# Substitutions in a nanobody against CbiG

The target was cobalamin biosynthesis protein CbiG from Cuspidothrix issatschenkoi.

Target sequence: MVDKENLWVGVGCQRGISQELIHTAIKQVFEEYQLIYTHIAGIATIDKKASEIALLEFCQLEKFIFKTFSPELLNNVFVPNPNHNITKFMGTSSIAEASAILAAREPTSKEIKLSKLLVPKQILRLPETAVSVTIAVAKSVEKS

Starting nanobody, numbered sequentially along the chain: EVQLVESGGGLVQAGGSLRLSCVASGITISTSVLAWYRQPPGNERDWVATIYGTLKVYADSVKGRFTVSRDNAKNTLYLQMNSLEPEDTATYYCWDRKNDIWGQGTLVTVSS

Predicted complex (target, then binder):
Amino acid sequence: MVDKENLWVGVGCQRGISQELIHTAIKQVFEEYQLIYTHIAGIATIDKKASEIALLEFCQLEKFIFKTFSPELLNNVFVPNPNHNITKFMGTSSIAEASAILAAREPTSKEIKLSKLLVPKQILRLPETAVSVTIAVAKSVEKS
Amino acid sequence: EVQLVESGGGLVQAGGSLRLSCVASGITISTSVLAWYRQPPGNERDWVATIYGTLKVYADSVKGRFTVSRDNAKNTLYLQMNSLEPEDTATYYCWDRKNDIWGQGTLVTVSS
Repeated sequence: MVDKENLWVGVGCQRGISQELIHTAIKQVFEEYQLIYTHIAGIATIDKKASEIALLEFCQLEKFIFKTFSPELLNNVFVPNPNHNITKFMGTSSIAEASAILAAREPTSKEIKLSKLLVPKQILRLPETAVSVTIAVAKSVEKS
Repeated sequence: EVQLVESGGGLVQAGGSLRLSCVASGITISTSVLAWYRQPPGNERDWVATIYGTLKVYADSVKGRFTVSRDNAKNTLYLQMNSLEPEDTATYYCWDRKNDIWGQGTLVTVSS
């Protein structure tokens, strides 16, 4: 039986973003890349964002799994679009892409899968705000 | 006035279990973002787990061994710690995100 909830959305966001803006950003990326929103299994990010209210509210409202990863784990993931400007502050050069890839590789504590990066890092600057959000999307793929 | 009071720390052998409590006053834990942190001796505070609504998020080092929960009637946050290792030795704190308030901490010592 094919598991339709196999997409993992990696998110990087600035303080002050709302869950509504996160929702809007994800919908725009999914529309642009012709991805199916209901295939989202969960949201992934870095440990420093584990208590970010916008992400927590969004995941609770959408009933998404919420995963975070340490900077050390994120740094060990190859990504096509690293941001070395955040390394000093965040301890890693990639949040959105690396966290999406890691979450897709281990969707549950006992499942190890392959991942495919479907949407490389997208930086969305939403109208009427100075705040941006970074989105990437990875898919869990069964090992052959 | 917002106040958080941790308890339940102590000395335990490796492989053992402890349950920490954090009693809250001045906030309603059912609608709060609450977290556990720990500070190993001589080190900075490290994030352990966060709870908000039905969501629970854990640091990689404690996944599968620790469980965060709450009792809304008692306005109390819990941390169940199983399969304890010497590296879990730390002072454990609960934290309320909205008010940026910490408890006094409770010391957990895991002997080998």

All structures here were modeled, so read every effect on binding as a prediction, not a measurement.

## CDR2 against the target's helix and strand

The first step, Tyr52Ser in the binder's CDR2, was predicted to bind far more loosely than the starting baseline. Tyr52 had rested against the target's helical residues Ile53, Leu56, Glu57 and Gln60. The variant had no reliable pose, probably because serine was too small to cover that surface.

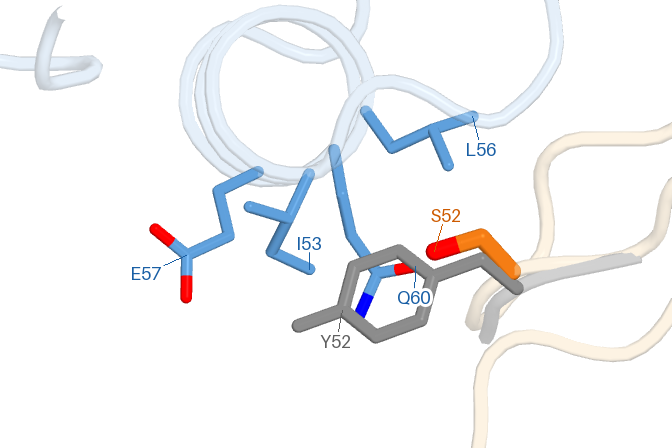
Tyr52Ser overlaid on the earlier pose, with the old side chain gray, the new one orange, and target Ile53, Leu56, Glu57 and Gln60 blue. Each close-up shows one of several predicted models, with close polar atoms joined by dashes; some don't hold up in repeat predictions, and the text doesn't count them.

With Val57Tyr, also in CDR2, the modeled binder held the target much less firmly. Valine had lain against Phe66 and Thr68 on a target strand. No convincing complex emerged with tyrosine, suggesting too little room for a ring.

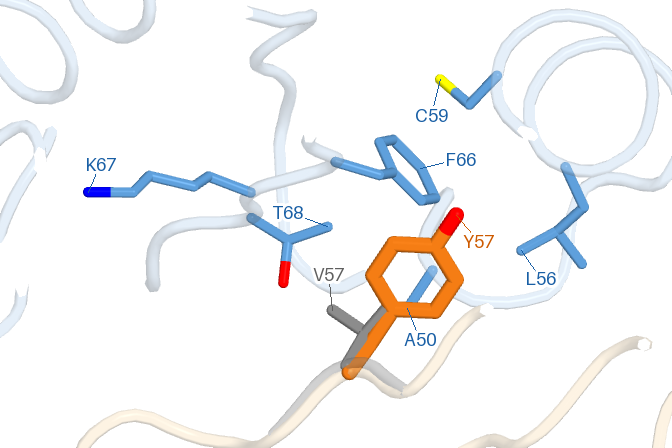
Val57Tyr overlaid on the earlier pose near target Phe66 and Thr68.

The Leu55Ile variant was predicted to engage the target more strongly and became the baseline. Isoleucine kept this CDR2 position's contacts with target Leu56, Cys59 and Gln60 and added Phe66. Branching closer to the backbone apparently fitted the same hydrophobic bulk better between helix and strand.

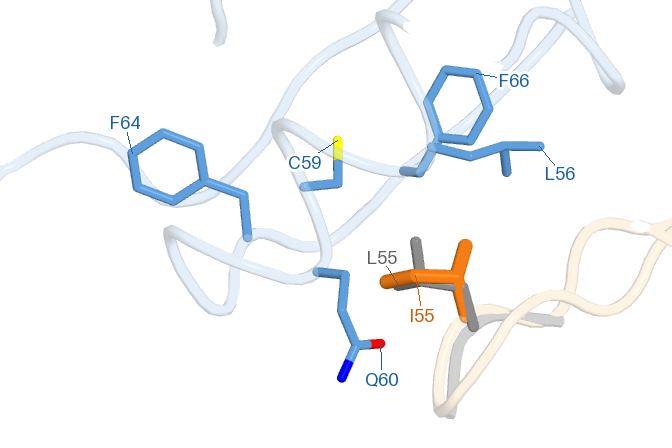
Leu55Ile among target Leu56, Cys59, Gln60, Phe64 and Phe66.

## CDR1 and CDR2 around target Ser51, Leu56 and Gln60

For Val33Tyr in CDR1, predicted affinity fell sharply. Valine had touched target Ser51 and Leu56. The variant could not be placed with confidence, plausibly because the ring crowded a space suited to valine.

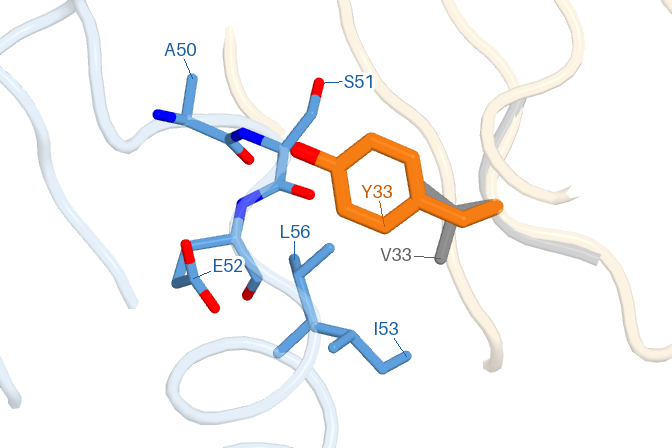
Val33Tyr overlaid on the earlier pose near target Ser51, Ile53 and Leu56.

Tyr52Phe was predicted to bind much like the baseline, which stayed in place. Phenylalanine met the same target residues, Ile53, Leu56, Glu57 and Gln60. In this design the ring seemed to matter more than the hydroxyl.

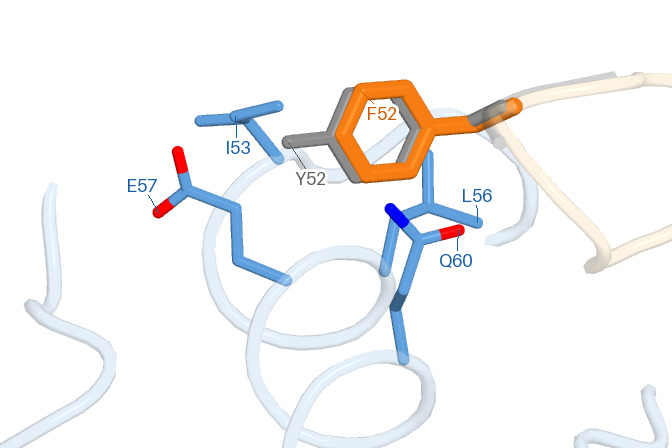
Tyr52Phe beside target Ile53, Leu56, Glu57 and Gln60.

With Ala35Tyr in CDR1, the binder's computed hold was far weaker. Alanine had only grazed target Ser51, and tyrosine gave no dependable pose. A light contact apparently did not imply room for a large side chain.

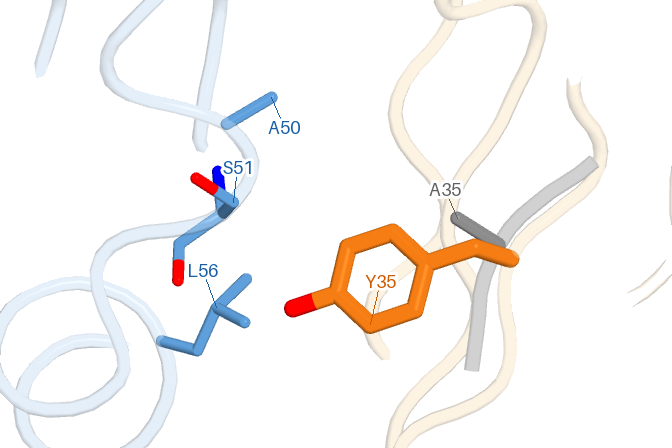
Ala35Tyr near target Ala50, Ser51 and Leu56.

The CDR2 variant Gly53Pro was modeled to engage the target much less strongly. Glycine had brushed target Gln60, while the proline variant's placement was uncertain. Proline restricts the backbone and may have distorted the loop next to the binder's Tyr52.

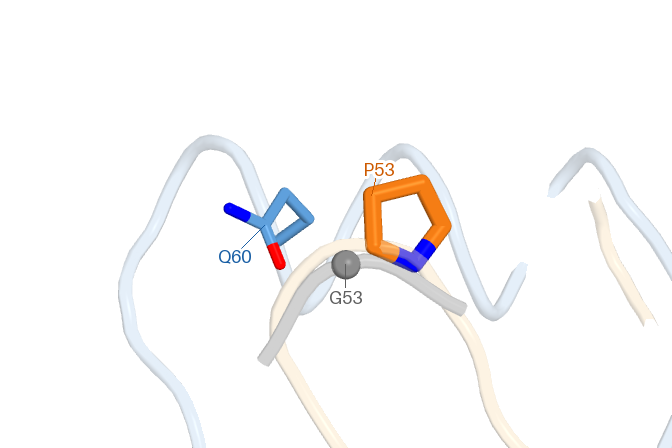
Gly53Pro overlaid on the earlier pose near target Gln60.

Predicted affinity dropped with Val57Thr. Threonine kept target Phe66, reached Ala50 and replaced packing against Thr68 with a hydrogen bond. The two side chains are similar in shape, so the new bond probably failed to repay the cost of burying a polar group.

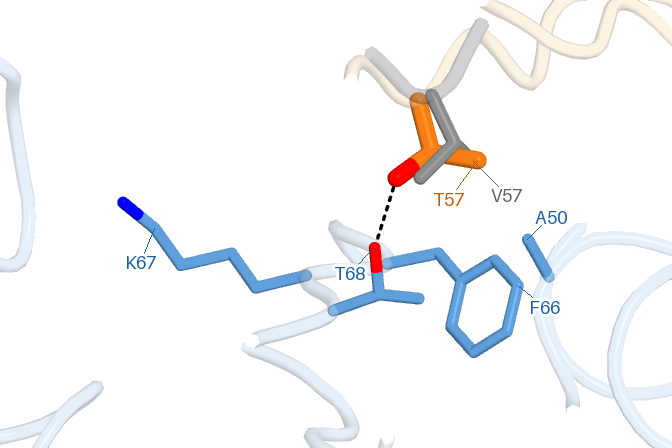
Val57Thr among target Ala50, Phe66, Lys67 and Thr68.

Tyr52Trp was expected to bind far more loosely. Tyrosine's fit against target Ile53, Leu56, Glu57 and Gln60 gave way to an unreliable pose. Taken with the serine and phenylalanine results, this suggested a site sized for a single aromatic ring.

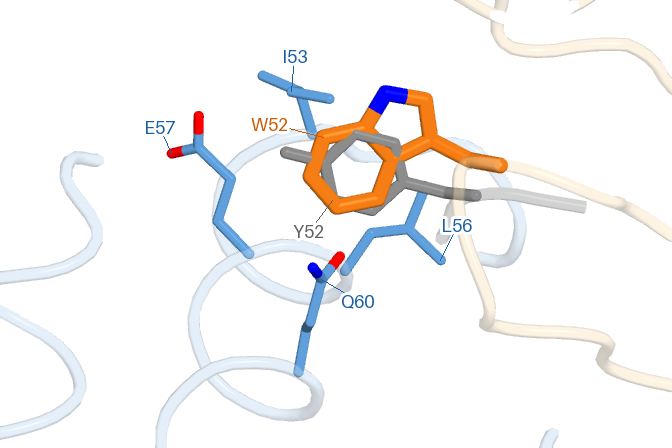
Tyr52Trp beside target Ile53, Leu56, Glu57 and Gln60.

With Ile29Val, the modeled binder held the target about as firmly, and the baseline was retained. Neither side chain at this CDR1 position touched the target consistently, so trimming one carbon presumably mattered little.

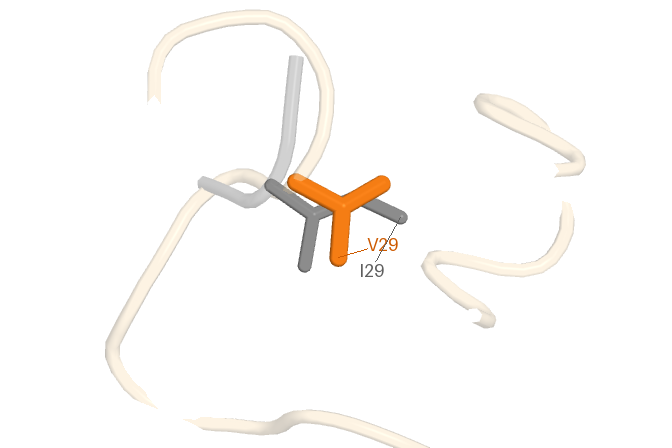
Ile29Val, with no target residue close enough to be drawn.

The Val57Trp variant was predicted to engage the target far less strongly. Valine's packing on target Phe66 and Thr68 was replaced by no trustworthy arrangement. All three substitutions here pointed to a need for a compact, nonpolar side chain.

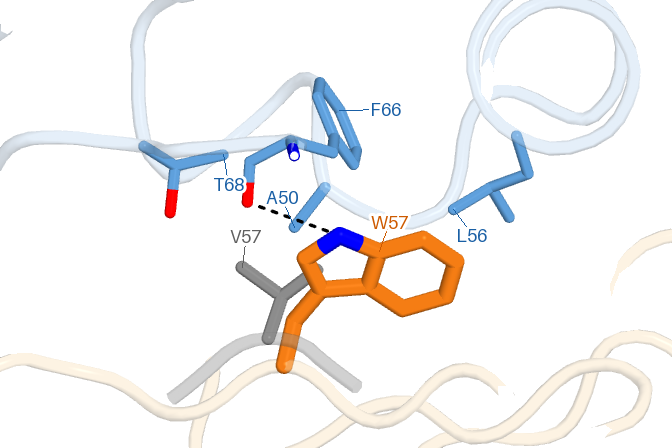
Val57Trp near target Ala50, Leu56, Phe66 and Thr68.

Computed affinity stayed about level with Gly53Asn, which was not kept. Asparagine made fuller contact with target Gln60 than glycine had. The position evidently accepted a side chain, although this contact brought no clear gain.

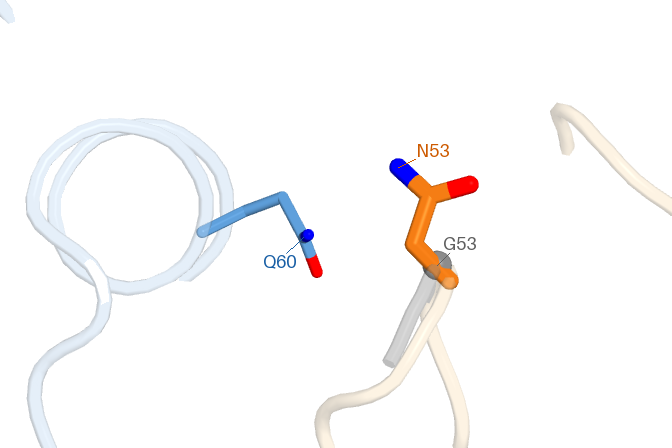
Gly53Asn beside target Gln60.

## The three CDRs along the target's loop and helix

Arg97Pro in CDR3 was predicted to bind about as tightly as the baseline and was not adopted. Arginine had packed against target Ser51 and Ile53 and hydrogen-bonded to the Ser51 backbone, whereas proline only skimmed both residues. The binder's Val33 and Lys98 picked up contact with target Ile53 as its Tyr52 lost it. Binder Asp60 lost a hydrogen bond to the target's Ser70 backbone but also escaped the like charge of target Asp47. These shifts may have canceled out.

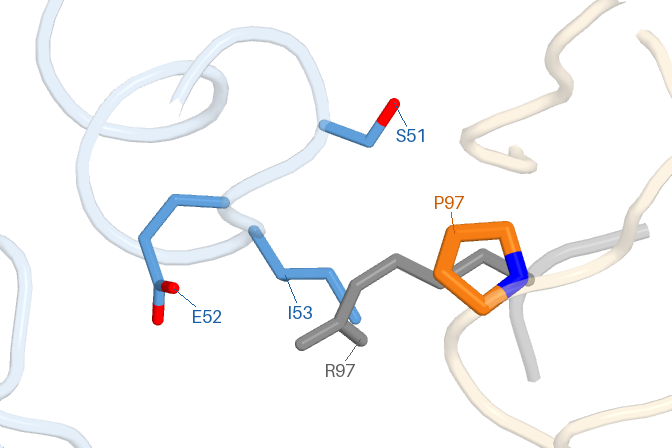
Arg97Pro near target Ser51, Glu52 and Ile53.

With Val33Leu, the binder was predicted to hold the target far less firmly. Leucine kept target Ser51 and Leu56 and added Ile53, but the binder's Thr50 and Arg97 both stopped packing against Ser51. The longer side chain may have gained its contact by disturbing its neighbors' fit.

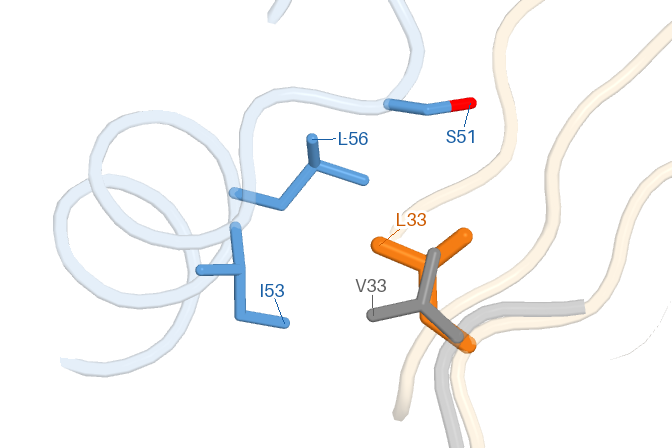
Val33Leu among target Ser51, Ile53 and Leu56.

The Gly53Arg variant engaged the target more strongly in the prediction and became the baseline, joining Leu55Ile. Arginine lay against target Gln60, which glycine had scarcely reached. Binder Thr54 now packed there too, and binder Tyr52 gained a hydrogen bond to target Glu57. Since asparagine had not helped, a larger side chain may have been needed to settle CDR2 against the helix.

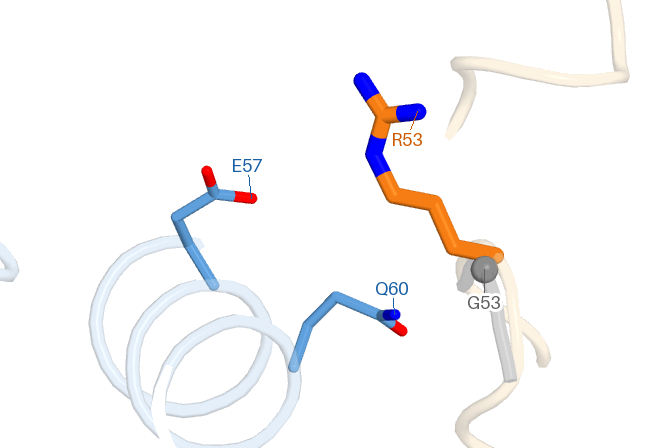
Gly53Arg near target Glu57 and Gln60.

For Arg53Tyr, predicted affinity was essentially unchanged, so arginine stayed. Tyrosine also lay against target Gln60. Binder Tyr52 gained packing on Gln60 but lost its bond to Glu57, and binder Thr54 lost its Gln60 packing. Neither that bond nor the positive charge therefore seemed essential, leaving side-chain size as the likelier shared advantage.

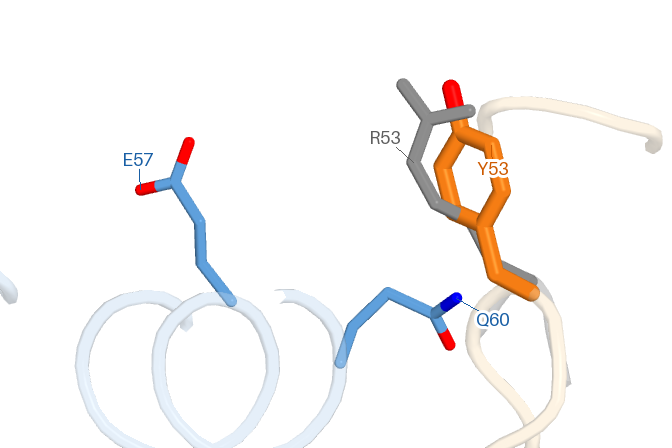
Arg53Tyr near target Glu57 and Gln60.

Arg97Tyr was predicted to bind more loosely. Tyrosine kept target Ile53 but gave up both the packing and the backbone hydrogen bond at Ser51. Proline had lost that bond without a clear penalty, so the bond alone did not explain the drop. Tyrosine may have lacked the compensating shifts seen with proline.

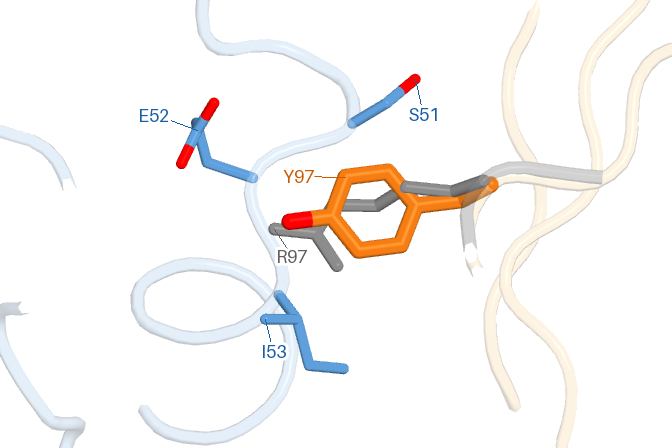
Arg97Tyr near target Ser51, Glu52 and Ile53.

With Val33Asn, the binder's expected hold was much weaker. Valine's contacts with target Ser51 and Leu56 gave way to an uncertain pose. A polar amide probably suited the surface of Leu56 poorly, and with tyrosine and leucine also disfavored, both size and nonpolar character seemed to count.

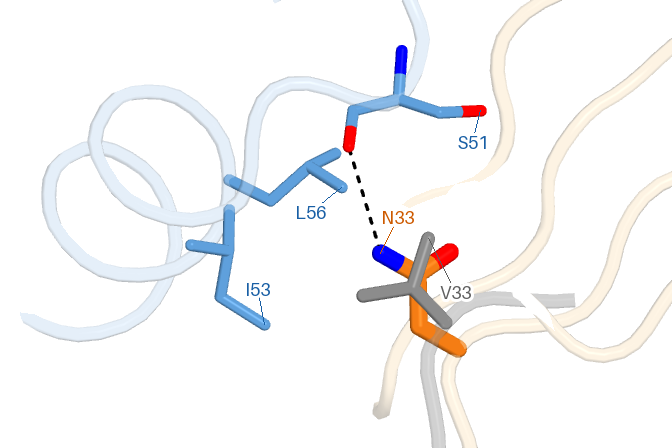
Val33Asn near target Ser51, Ile53 and Leu56.

## The whole interface

The best design carried Gly53Arg and Leu55Ile. It had a confidently modeled interface and was predicted to bind far better than the starting nanobody.

Final sequence: EVQLVESGGGLVQAGGSLRLSCVASGITISTSVLAWYRQPPGNERDWVATIYRTIKVYADSVKGRFTVSRDNAKNTLYLQMNSLEPEDTATYYCWDRKNDIWGQGTLVTVSS

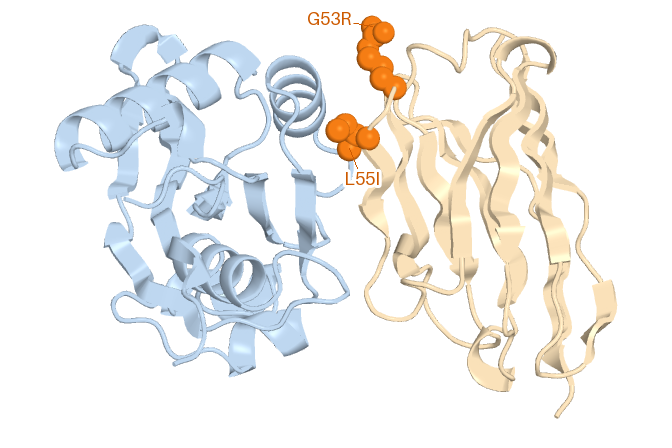
The final complex, with the target pale blue, the binder pale orange and the side chains that differ from the start as orange spheres.

The predictions favored a close fit of CDR2 to the target's helix and strand. On the binder, that meant tyrosine or phenylalanine at 52 against the helix, a large side chain such as arginine or tyrosine at 53 against target Gln60, isoleucine at 55 reaching target Phe66, and valine at 57 on the strand. Valine was also preferred at 33, against target Ser51 and Leu56. Arginine at 97 suited target Ser51 and Ile53, though proline did about as well.

The binder's Trp47, Thr50 and Trp95 covered the target loop around Asp47, Ala50 and Ser51, while its Thr54 and Asp60 hydrogen-bonded to target Gln60 and Ser70, respectively. These positions were never varied, so their preferences remained unknown.

The predictions argued against extra bulk at binder positions 33, 35 and 57, polar groups at 33 and 57, serine or tryptophan at 52, proline at 53 and tyrosine at 97. They favored side chains matched to the available space, since an added contact or hydrogen bond did not by itself ensure tighter modeled binding.